The target is NLR family CARD domain-containing protein 3-like from the coral Montipora, and the sequence here may be just one domain of it. The site is a row of loops rich in charged residues, plus the start of a helix. The binder is an antibody Fv. All structures and binding effects described here are computed, not measured.

Target sequence: MLDYLHLSWNKIDAAGAESLSEALKVNTCLTTLELSGNEIGSAGAESLSEALKVNTCLTTLDLGENLIDAAGSECLCEALKVNTCLTTLDLGENLIDAAGAECLSEALKVNTCLTTLHLRKNEIGSTGAESLSEALKVNTCLTALDLQWNKIDAAGAESLSEALKVNTCLTT

Starting design: VH: EVQLVESGGGLVQPGGSLRLSCAASGFTSSSLKSHWVRQAPGKGLEWVASIDGGSGNTYYADSVKGRFTISADTSKNTAYLQMNSLRAEDTAVYYCARDSEEIDGVDIFYYWGQGTLVTVSS VL: DIQMTQSPSSLSASVGDRVTITCRASQSSVTWLAWYQQKPGKAPKLLIYSIIKLASGVPSRFSGSRSGTDFTLTISSLQPEDFATYYCQQDEDNLFTFGQGTKVEIK

Predicted starting complex, target first:
């Protein structure tokens, strides 16, 4: 049984992501899918999000460096609100801005399964950090949040610090 | 309406000094980064210096480090470039630029002035 | 040091042609890349930021893309007003680097 599929650093585009999404809707064995360094984009993220709404096996999804912007983040957020299996999501080195972070914040307020979220090298900014801070005040499942290199200034860091005073789950 | 207006350019001898100003209007925030970008006659764009209006942090291209100083007066919404020990290769049109108030999380040269010419010649 | 190698240095094209300008990054992945247009005697104008995001008021005939370390500006149907020089620009830890420019001349 195949439980790990490593497709990072290929030329998979939105059409390829749509094909993988159709497979994920029916597959019951794959637990890890690595797609970093492809050309999936927000349209591809939309397709994969539809699969995540129904897939019950995938626990790890790596979408790093795929040109995903706020529109793709919104689609992933809708999936995260209903998905109960995904524990690790890597969205590092994408184009997620403050609007995308706001969507992720809304998903994190209700998601109870995701423990690790990587957002390094996006465009979140201090406004996006403030949105994520609000989610951290109520989320009890996330143990690791990577926000490295997001142009967060002192105001954003202060918001995160205030959330950490009440959050008891985040360890990194 | 957002506007950036440079001033202070002119003719100066090698080894001399000039101070450029960039007056900004139409901005609601004084914490935005300000940048100087230059263009020698017939040449491409070269970034010179930046200042973060919030933290006061400054950044310089290697070609000007130690000779140029960027500063800002937030009460006047004005950025400055003090240029000392000028050389012939500093001859250029100097543009000021600023980040957008609406696009957080990236540093971009969103607003530009019309430029001021600095000529360093004997 | 990150270098941005822009090609071609110049090109001539007719109105309606599809034009492609490439910047190649000398190092690993770059996520903060912008494209600027500069007309003679004018200040540069932002076209695209963050590789693919179109700046406000920029016509939809302009687009940005990435394949590996190659970043591309495409003009899908060249118009007379697109005669200009185009620059890419990247940001690494608040140090900015421009490509050397591509002059687009309309036949």
């Amino acid at each position: 049984m195949l439980d790990y599929l490593h497709l990072s650093w290929n030329k998979i585009d939105a059409a390829g992501a749509e094909s993988l999404s159709e497979a994920l809707k029916v597959n019951t064995c794959l637990t890890t899918l690595e797609l970093s360094g492809n050309e999936i984009g927000s349209a591809g993220a939309e397709s994969l999000s539809e699969a995540l709404k129904v897939n019950t096996c995938l626990t790890t999804l790596d979408l790093g460096e795929n040109l995903i912007d706020a529109a793709g983040s919104e689609c992933l957020c809708e999936a995260l609100k209903v998905n109960t299996c995904l524990t690790t999501l890597d969205l590092g080195e994408n184009l997620i801005d403050a609007a995308g972070a706001e969507c992720l914040s809304e998903a994190l307020k209700v998601n109870t399964c995701l423990t690790t979220l990587h957002l390094r090298k996006n465009e979140i900014g201090s406004t996006g950090a403030e949105s994520l801070s609000e989610a951290l005040k109520v989320n009890t499942c996330l143990t690791a949040l990577d926000l490295q290199w997001n142009k967060i200034d002192a105001a954003g860091a202060e918001s995160l610090s205030e959330a950490l005073k009440v959050n008891t789950c985040l360890t990194t | 309406e957002v506007q950036l207006v440079e001033s202070g350019g002119g003719l100066v001898q090698p080894g001399g000094s000039l101070r450029l100003s960039c007056a900004a209007s139409g901005f609601t925030s004084s914490s935005l980064k300000s940048h100087w970008v230059r263009q020698a006659p017939g040449k491409g764009l070269e970034w010179v210096a930046s200042i973060d209006g919030g933290s006061g942090n400054t950044y310089y291209a290697d070609s000007v480090k130690g000779r140029f100083t960027i500063s800002a007066d937030t009460s006047k919404n004005t950025a400055y470039l003090q240029m000392n020990s000028l050389r012939a290769e500093d001859t250029a049109v100097y543009y000021c630029a600023r980040d957008s108030e609406e696009i957080d999380g990236v540093d971009i040269f969103y607003y530009w002035g019309q430029g001021t010419l600095v000529t360093v010649s004997s | 040091d990150i270098q941005m190698t822009q090609s071609p240095s110049s090109l001539s094209a007719s109105v309606g042609d599809r034009v492609t300008i490439t910047c190649r990054a000398s190092q690993s992945s770059v996520t903060w890349l912008a494209w600027y247009q500069q007309k003679p005697g004018k200040a540069p104008k932002l076209l695209i930021y963050s590789i693919i995001k179109l700046a406000s008021g920029v016509p939809s005939r302009f687009s940005g893309s990435r394949s590996g370390t190659d970043f591309t500006l495409t003009i899908s149907s060249l118009q007379p007003e697109d005669f200009a020089t185009y620059y890419c620009q990247q940001d690494e830890d608040n140090l900015f680097t421009f490509g050397q420019g591509t002059k687009v001349e309309i036949k």

H: and L: mark the binder's heavy and light chains, and unprefixed residues belong to the target. Numbering is sequential along each chain and follows no antibody scheme. Each mutant is built on and compared with the baseline, the best design so far.

## Mutant 1: L:Ser50

With isoleucine in place of L:Ser50, in CDR-L2, predicted affinity falls sharply. The serine hydrogen-bonds to Glu123, while the mutant cannot be placed on the target with confidence. Isoleucine is bulkier and has no hydroxyl, so it probably crowds the carboxylate while offering it no partner.

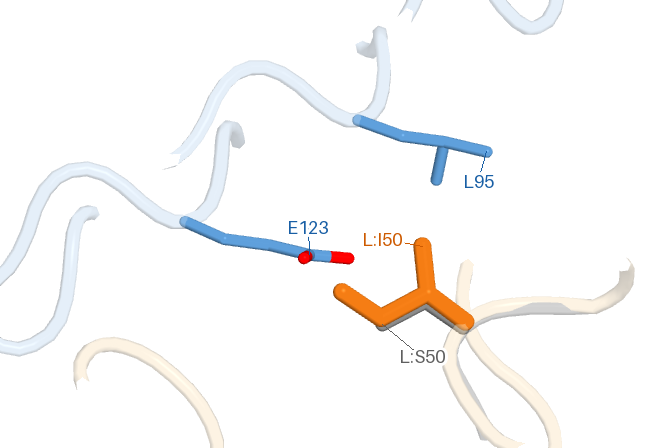
Isoleucine in place of L:Ser50, laid onto the baseline's pose near Leu95 and Glu123, with the old side chain gray, the new one orange and target residues blue. These views use one predicted model apiece and draw its polar contacts as dashes; some don't hold up in repeat predictions, and the text doesn't count them.

## Mutant 2: H:Gly105

Next is asparagine in place of H:Gly105, in CDR-H3; relative to the baseline, predicted binding deteriorates greatly. The glycine grazes the stretch from Asn122 to Gly125, along with Asn150 and Lys151. The mutant has no reliable binding geometry. There may be little room here, or the loop may need a backbone shape that glycine adopts most easily.

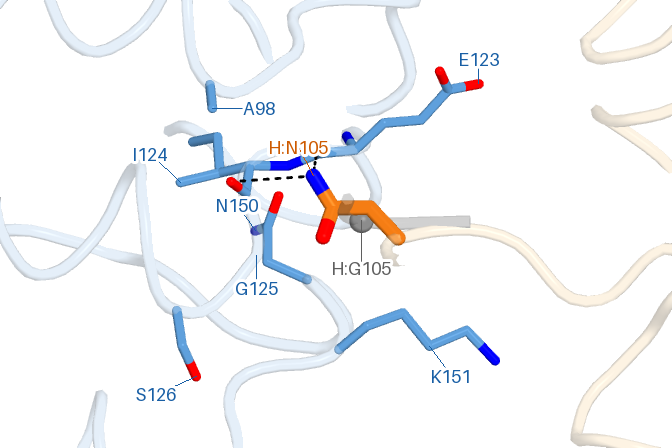
Asparagine in place of H:Gly105, with Glu123, Gly125, Asn150 and Lys151.

## Mutant 3: L:Lys53

The modeled complex suggests that tyrosine in place of L:Lys53 loosens binding severely. This CDR-L2 lysine forms salt bridges with Asp97 and Glu123, rests against Leu95 and hydrogen-bonds to its backbone. With tyrosine, the placement becomes uncertain. A neutral ring is probably a poor substitute for a flexible, positive side chain between acidic residues.

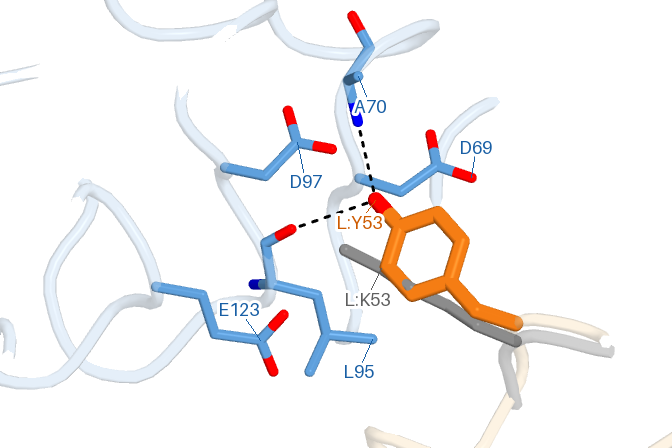
Tyrosine in place of L:Lys53, with Leu95, Asp97 and Glu123.

## Mutant 4: H:Asp104

If we introduce glutamate in place of H:Asp104, in CDR-H3, we see tighter predicted binding. Both acids lie against Gly125 and hydrogen-bond to the side chain and backbone of Thr127, but glutamate gives up aspartate's bond to the Ser126 backbone. The exposed amides at the start of a helix welcome a carboxylate. Extra reach may ease the approach, though the contacts alone do not explain the gain. H:Glu104 joins the baseline.

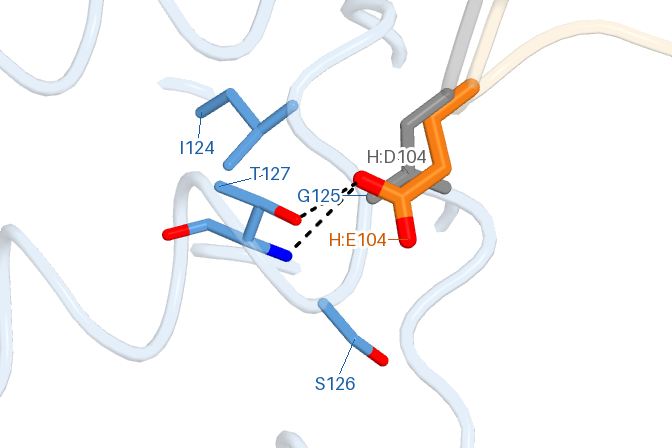
Glutamate in place of H:Asp104, with Gly125, Ser126 and Thr127.

## Mutant 5: H:Gly105

Consider proline in place of H:Gly105. It is predicted to hurt binding badly. Where glycine brushes Glu123, Gly125 and their neighbors, proline yields no dependable complex. Its ring adds bulk and restricts the backbone, and either could disturb this closely fitted loop.

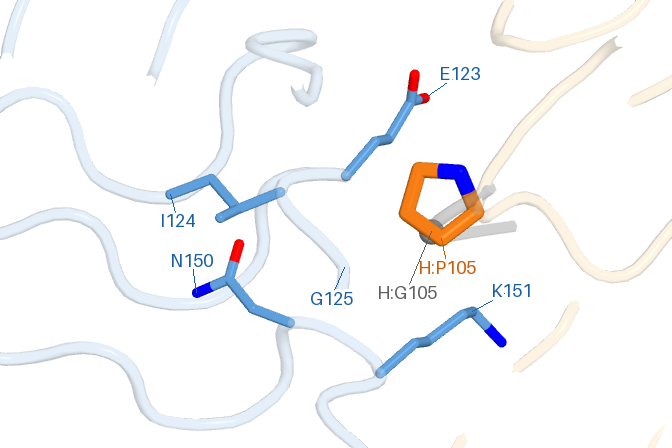
Proline in place of H:Gly105, with Glu123, Gly125, Asn150 and Lys151.

## Mutant 6: H:Val106

With leucine in place of H:Val106, in CDR-H3, computed affinity moves downward. Both side chains sit against Glu123, so the contacts leave the loss unexplained. Valine's compact, branched shape may simply suit the loop better.

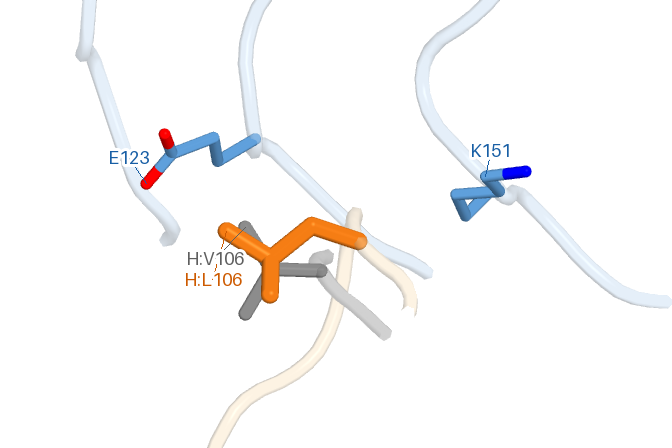
Leucine in place of H:Val106, with Glu123 and Lys151.

## Mutant 7: H:Gly105 and L:Ile52

The binder takes serine in place of H:Gly105 and leucine in place of L:Ile52, and its predicted affinity falls. Serine hydrogen-bonds to the backbones of Glu123 and Gly125 and presses against Glu123 and Lys151. Leucine, in CDR-L2, keeps isoleucine's contact with Leu95. Elsewhere, L:Lys53 gains packing against Leu95, while the framework residue L:Arg66 loses its bond to the Asn38 backbone.

New hydrogen bonds thus do not guarantee a better design. The result fits a preference for glycine at H:105, but either mutation could be responsible.

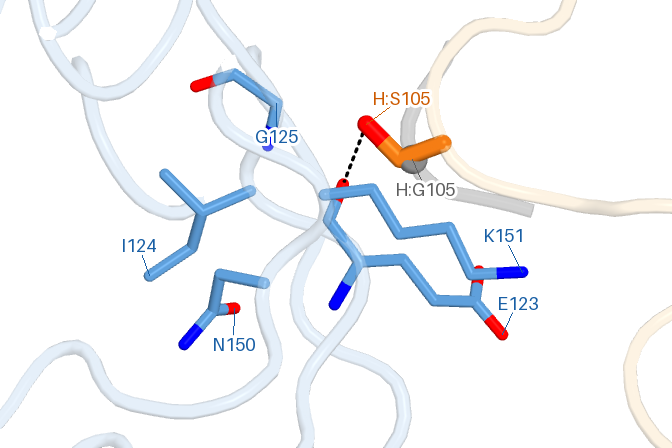
Serine in place of H:Gly105, with Glu123, Gly125 and Lys151.

## Mutant 8: H:Asp107

Next comes arginine in place of H:Asp107, in CDR-H3; against the baseline, modeled binding deteriorates. Arginine still touches Lys151, but aspartate's salt bridge to it is gone. H:Lys33 no longer sits close to the like charge of Lys151, yet any relief is insufficient. Trading an attractive charge for a repulsive one is the likely cost.

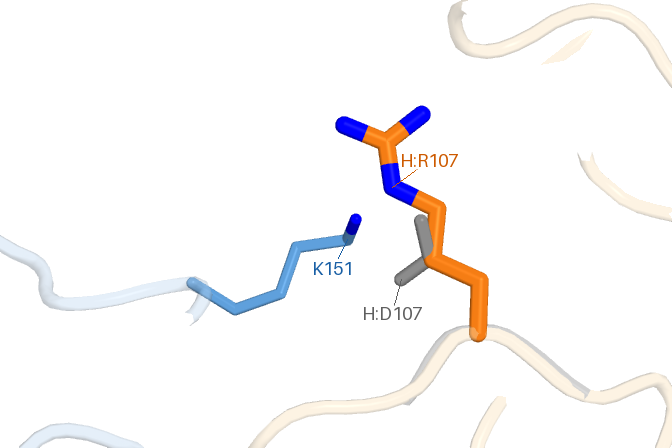
Arginine in place of H:Asp107, with Lys151.

## Mutant 9: H:Asp107 and L:Ser50

Modeling suggests that glutamine in place of H:Asp107, together with arginine in place of L:Ser50, loosens binding greatly. No trustworthy pose emerges. Glutamine lacks the charge that pairs with Lys151. Arginine could in principle complement Glu123, but may be too large for the serine's space. Both readings agree with the earlier single mutants, though the blame cannot be divided.

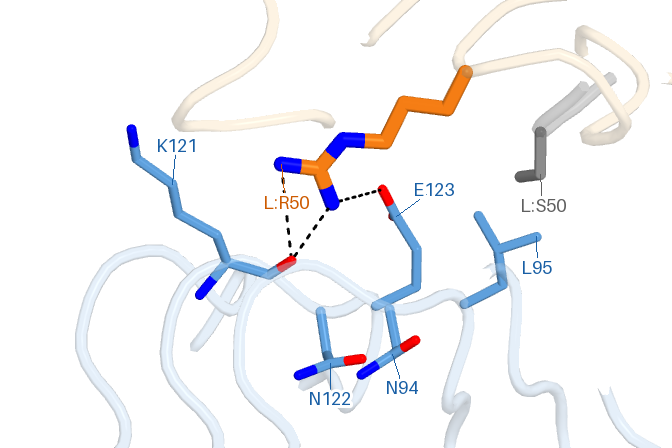
Arginine in place of L:Ser50, with Leu95, Asn122 and Glu123.

## Mutant 10: L:Trp32 and L:Glu92

If we introduce arginine in place of L:Trp32 and aspartate in place of L:Glu92, the prediction is tighter binding. The CDR-L1 tryptophan hydrogen-bonds to Glu123. Arginine instead lies against Glu123, forms a salt bridge with it, and bonds to the backbones of Asn94, Lys121 and Asn122. Its guanidinium group is well suited to exposed carbonyls.

Neither acid at L:92, in CDR-L3, makes lasting contact in this comparison. Arginine is therefore the likelier contributor, but it is not tested alone. Both mutations enter the baseline.

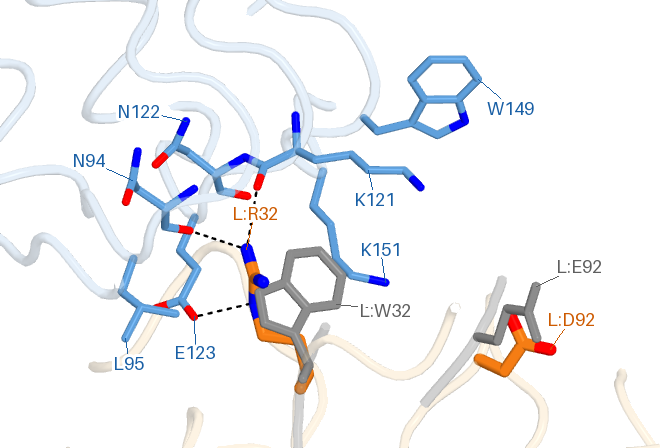
Arginine in place of L:Trp32 and aspartate in place of L:Glu92, with Asn94, Lys121, Asn122 and Glu123.

## Mutant 11: H:Leu32 and L:Asp91

Consider tyrosine in place of H:Leu32 with glutamate in place of L:Asp91. The pair is predicted to help binding. At H:32, in CDR-H1, neither residue engages the target consistently. L:Asp91, in CDR-L3, forms a salt bridge with Lys151 in the starting design but only grazes it in the baseline, and the longer glutamate restores the bridge.

The neighborhood also shifts. The backbone of L:Ser29 gains a hydrogen bond to Lys121. L:Arg32 gives up its packing against Glu123 and its bonds to the Asn94 and Lys121 backbones, reaching the Trp149 backbone and approaching the positive Lys151. The restored bridge plausibly helps, though an indirect effect of tyrosine remains possible. Both mutations are kept.

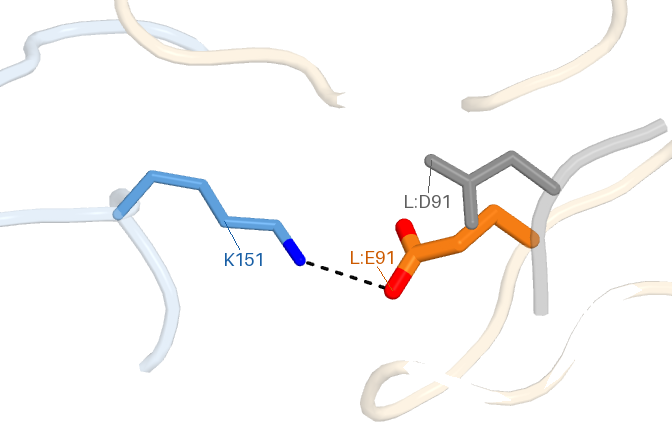
Glutamate in place of L:Asp91, with Lys151.

## Mutant 12: H:Val106 and L:Thr31

With aspartate in place of H:Val106 and histidine in place of L:Thr31, expected affinity moves steeply downward. Aspartate still touches Glu123 but now brings a negative charge beside it. Histidine, in CDR-L1, retains threonine's contact with Glu93 and adds one with Lys121. Repulsion is the more obvious explanation, although histidine's bulk may contribute.

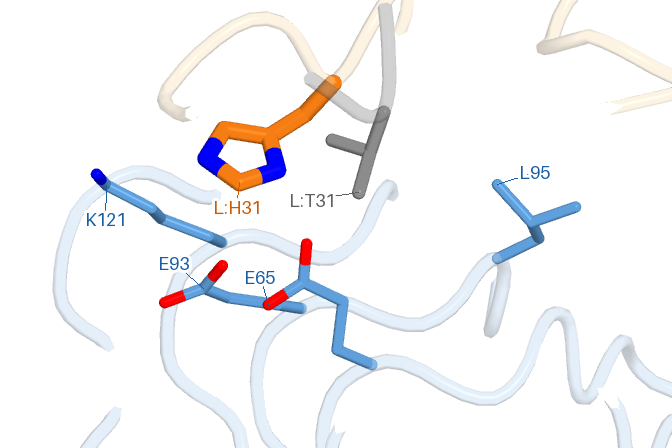
Histidine in place of L:Thr31, with Glu93 and Lys121.

## Mutant 13: L:Arg32 and L:Lys53

The binder takes phenylalanine in place of L:Arg32 and isoleucine in place of L:Lys53, and its computed affinity falls sharply. Phenylalanine lies against Asn122 and Glu123 but cannot reproduce arginine's bonds to the Asn122 and Trp149 backbones. Isoleucine loses lysine's Glu123 salt bridge and Leu95 backbone bond, and makes no stable contact. A salt bridge that L:Asp92 forms with Lys121 in the baseline also disappears. Hydrophobic groups seem a poor exchange for this polar network, though the share of each mutation is unknown.

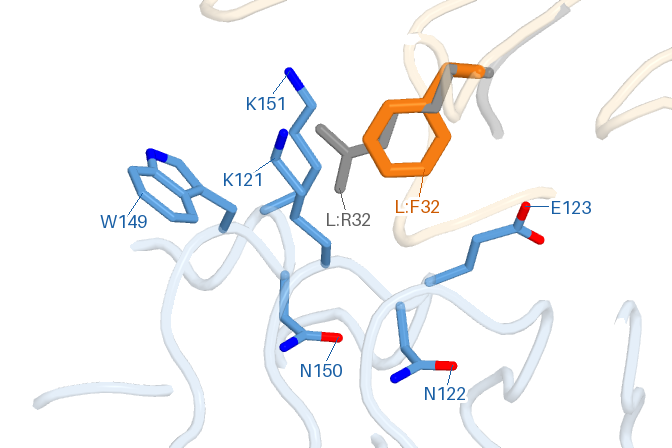
Phenylalanine in place of L:Arg32, with Asn122, Glu123 and Trp149.

## Mutant 14: L:Arg32 and L:Asn94

Here glycine in place of L:Arg32 accompanies aspartate in place of L:Asn94; relative to the baseline, predicted binding deteriorates greatly. Glycine loses arginine's backbone bonds and its packing against Lys151, and L:Ser29 lets go of Lys121. Aspartate, in CDR-L3, turns asparagine's hydrogen bond with Lys151 into a salt bridge. Losing arginine probably outweighs that bridge, but the aspartate's own effect is unresolved.

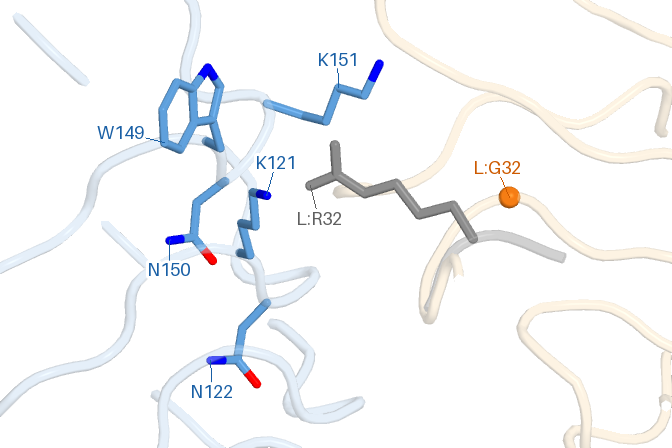
Glycine in place of L:Arg32, with Asn122, Trp149 and Lys151.

## What the target asks of a binder

The best design is mutant 11, which carries H:Tyr32, H:Glu104, L:Arg32, L:Glu91 and L:Asp92. It is predicted to bind far better than the starting design, with a confidently modeled interface.

Final design: VH: EVQLVESGGGLVQPGGSLRLSCAASGFTSSSYKSHWVRQAPGKGLEWVASIDGGSGNTYYADSVKGRFTISADTSKNTAYLQMNSLRAEDTAVYYCARDSEEIEGVDIFYYWGQGTLVTVSS VL: DIQMTQSPSSLSASVGDRVTITCRASQSSVTRLAWYQQKPGKAPKLLIYSIIKLASGVPSRFSGSRSGTDFTLTISSLQPEDFATYYCQQEDDNLFTFGQGTKVEIK

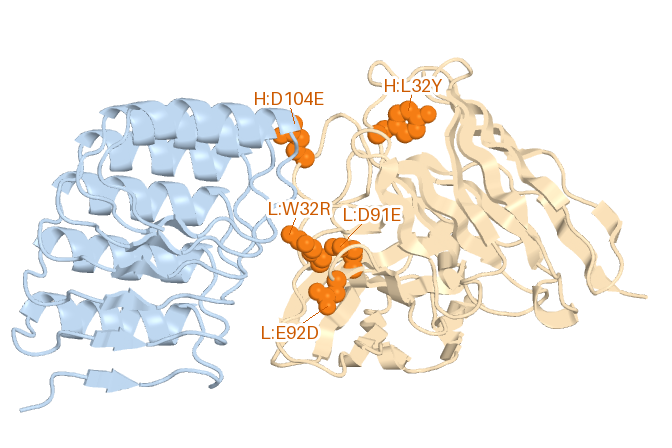
The whole final complex, with the target pale blue, the binder pale orange and side chains that differ from the start as orange spheres.

The predictions favor charge matching around Glu123 and Lys151. Glu123 is best served by a small hydroxyl at L:50, lysine at L:53 and compact valine at H:106. Lys151 pairs with the acids H:Asp107 and L:Glu91, and Lys121 with L:Asp92. Glutamate at H:104 suits the helix at Thr127, while the best designs have arginine at L:32, which ends up bonding to the Asn122 and Trp149 backbones.

Further along the site, L:Ile51 and L:Ile52 cover Leu67 and Leu95, and L:Arg66 and L:Ser67 engage Glu65 and Glu39. These contacts are present from the start, but none is tested alone.

The predictions argue against replacing H:Gly105, enlarging L:Ser50 or H:Val106, and removing the positive side chains at L:32 and L:53. They also disfavor an acid at H:106 or a base at H:107, where each would face a like charge. The cautions about L:32 and the acid at H:106 are less certain, since they rest on double mutants.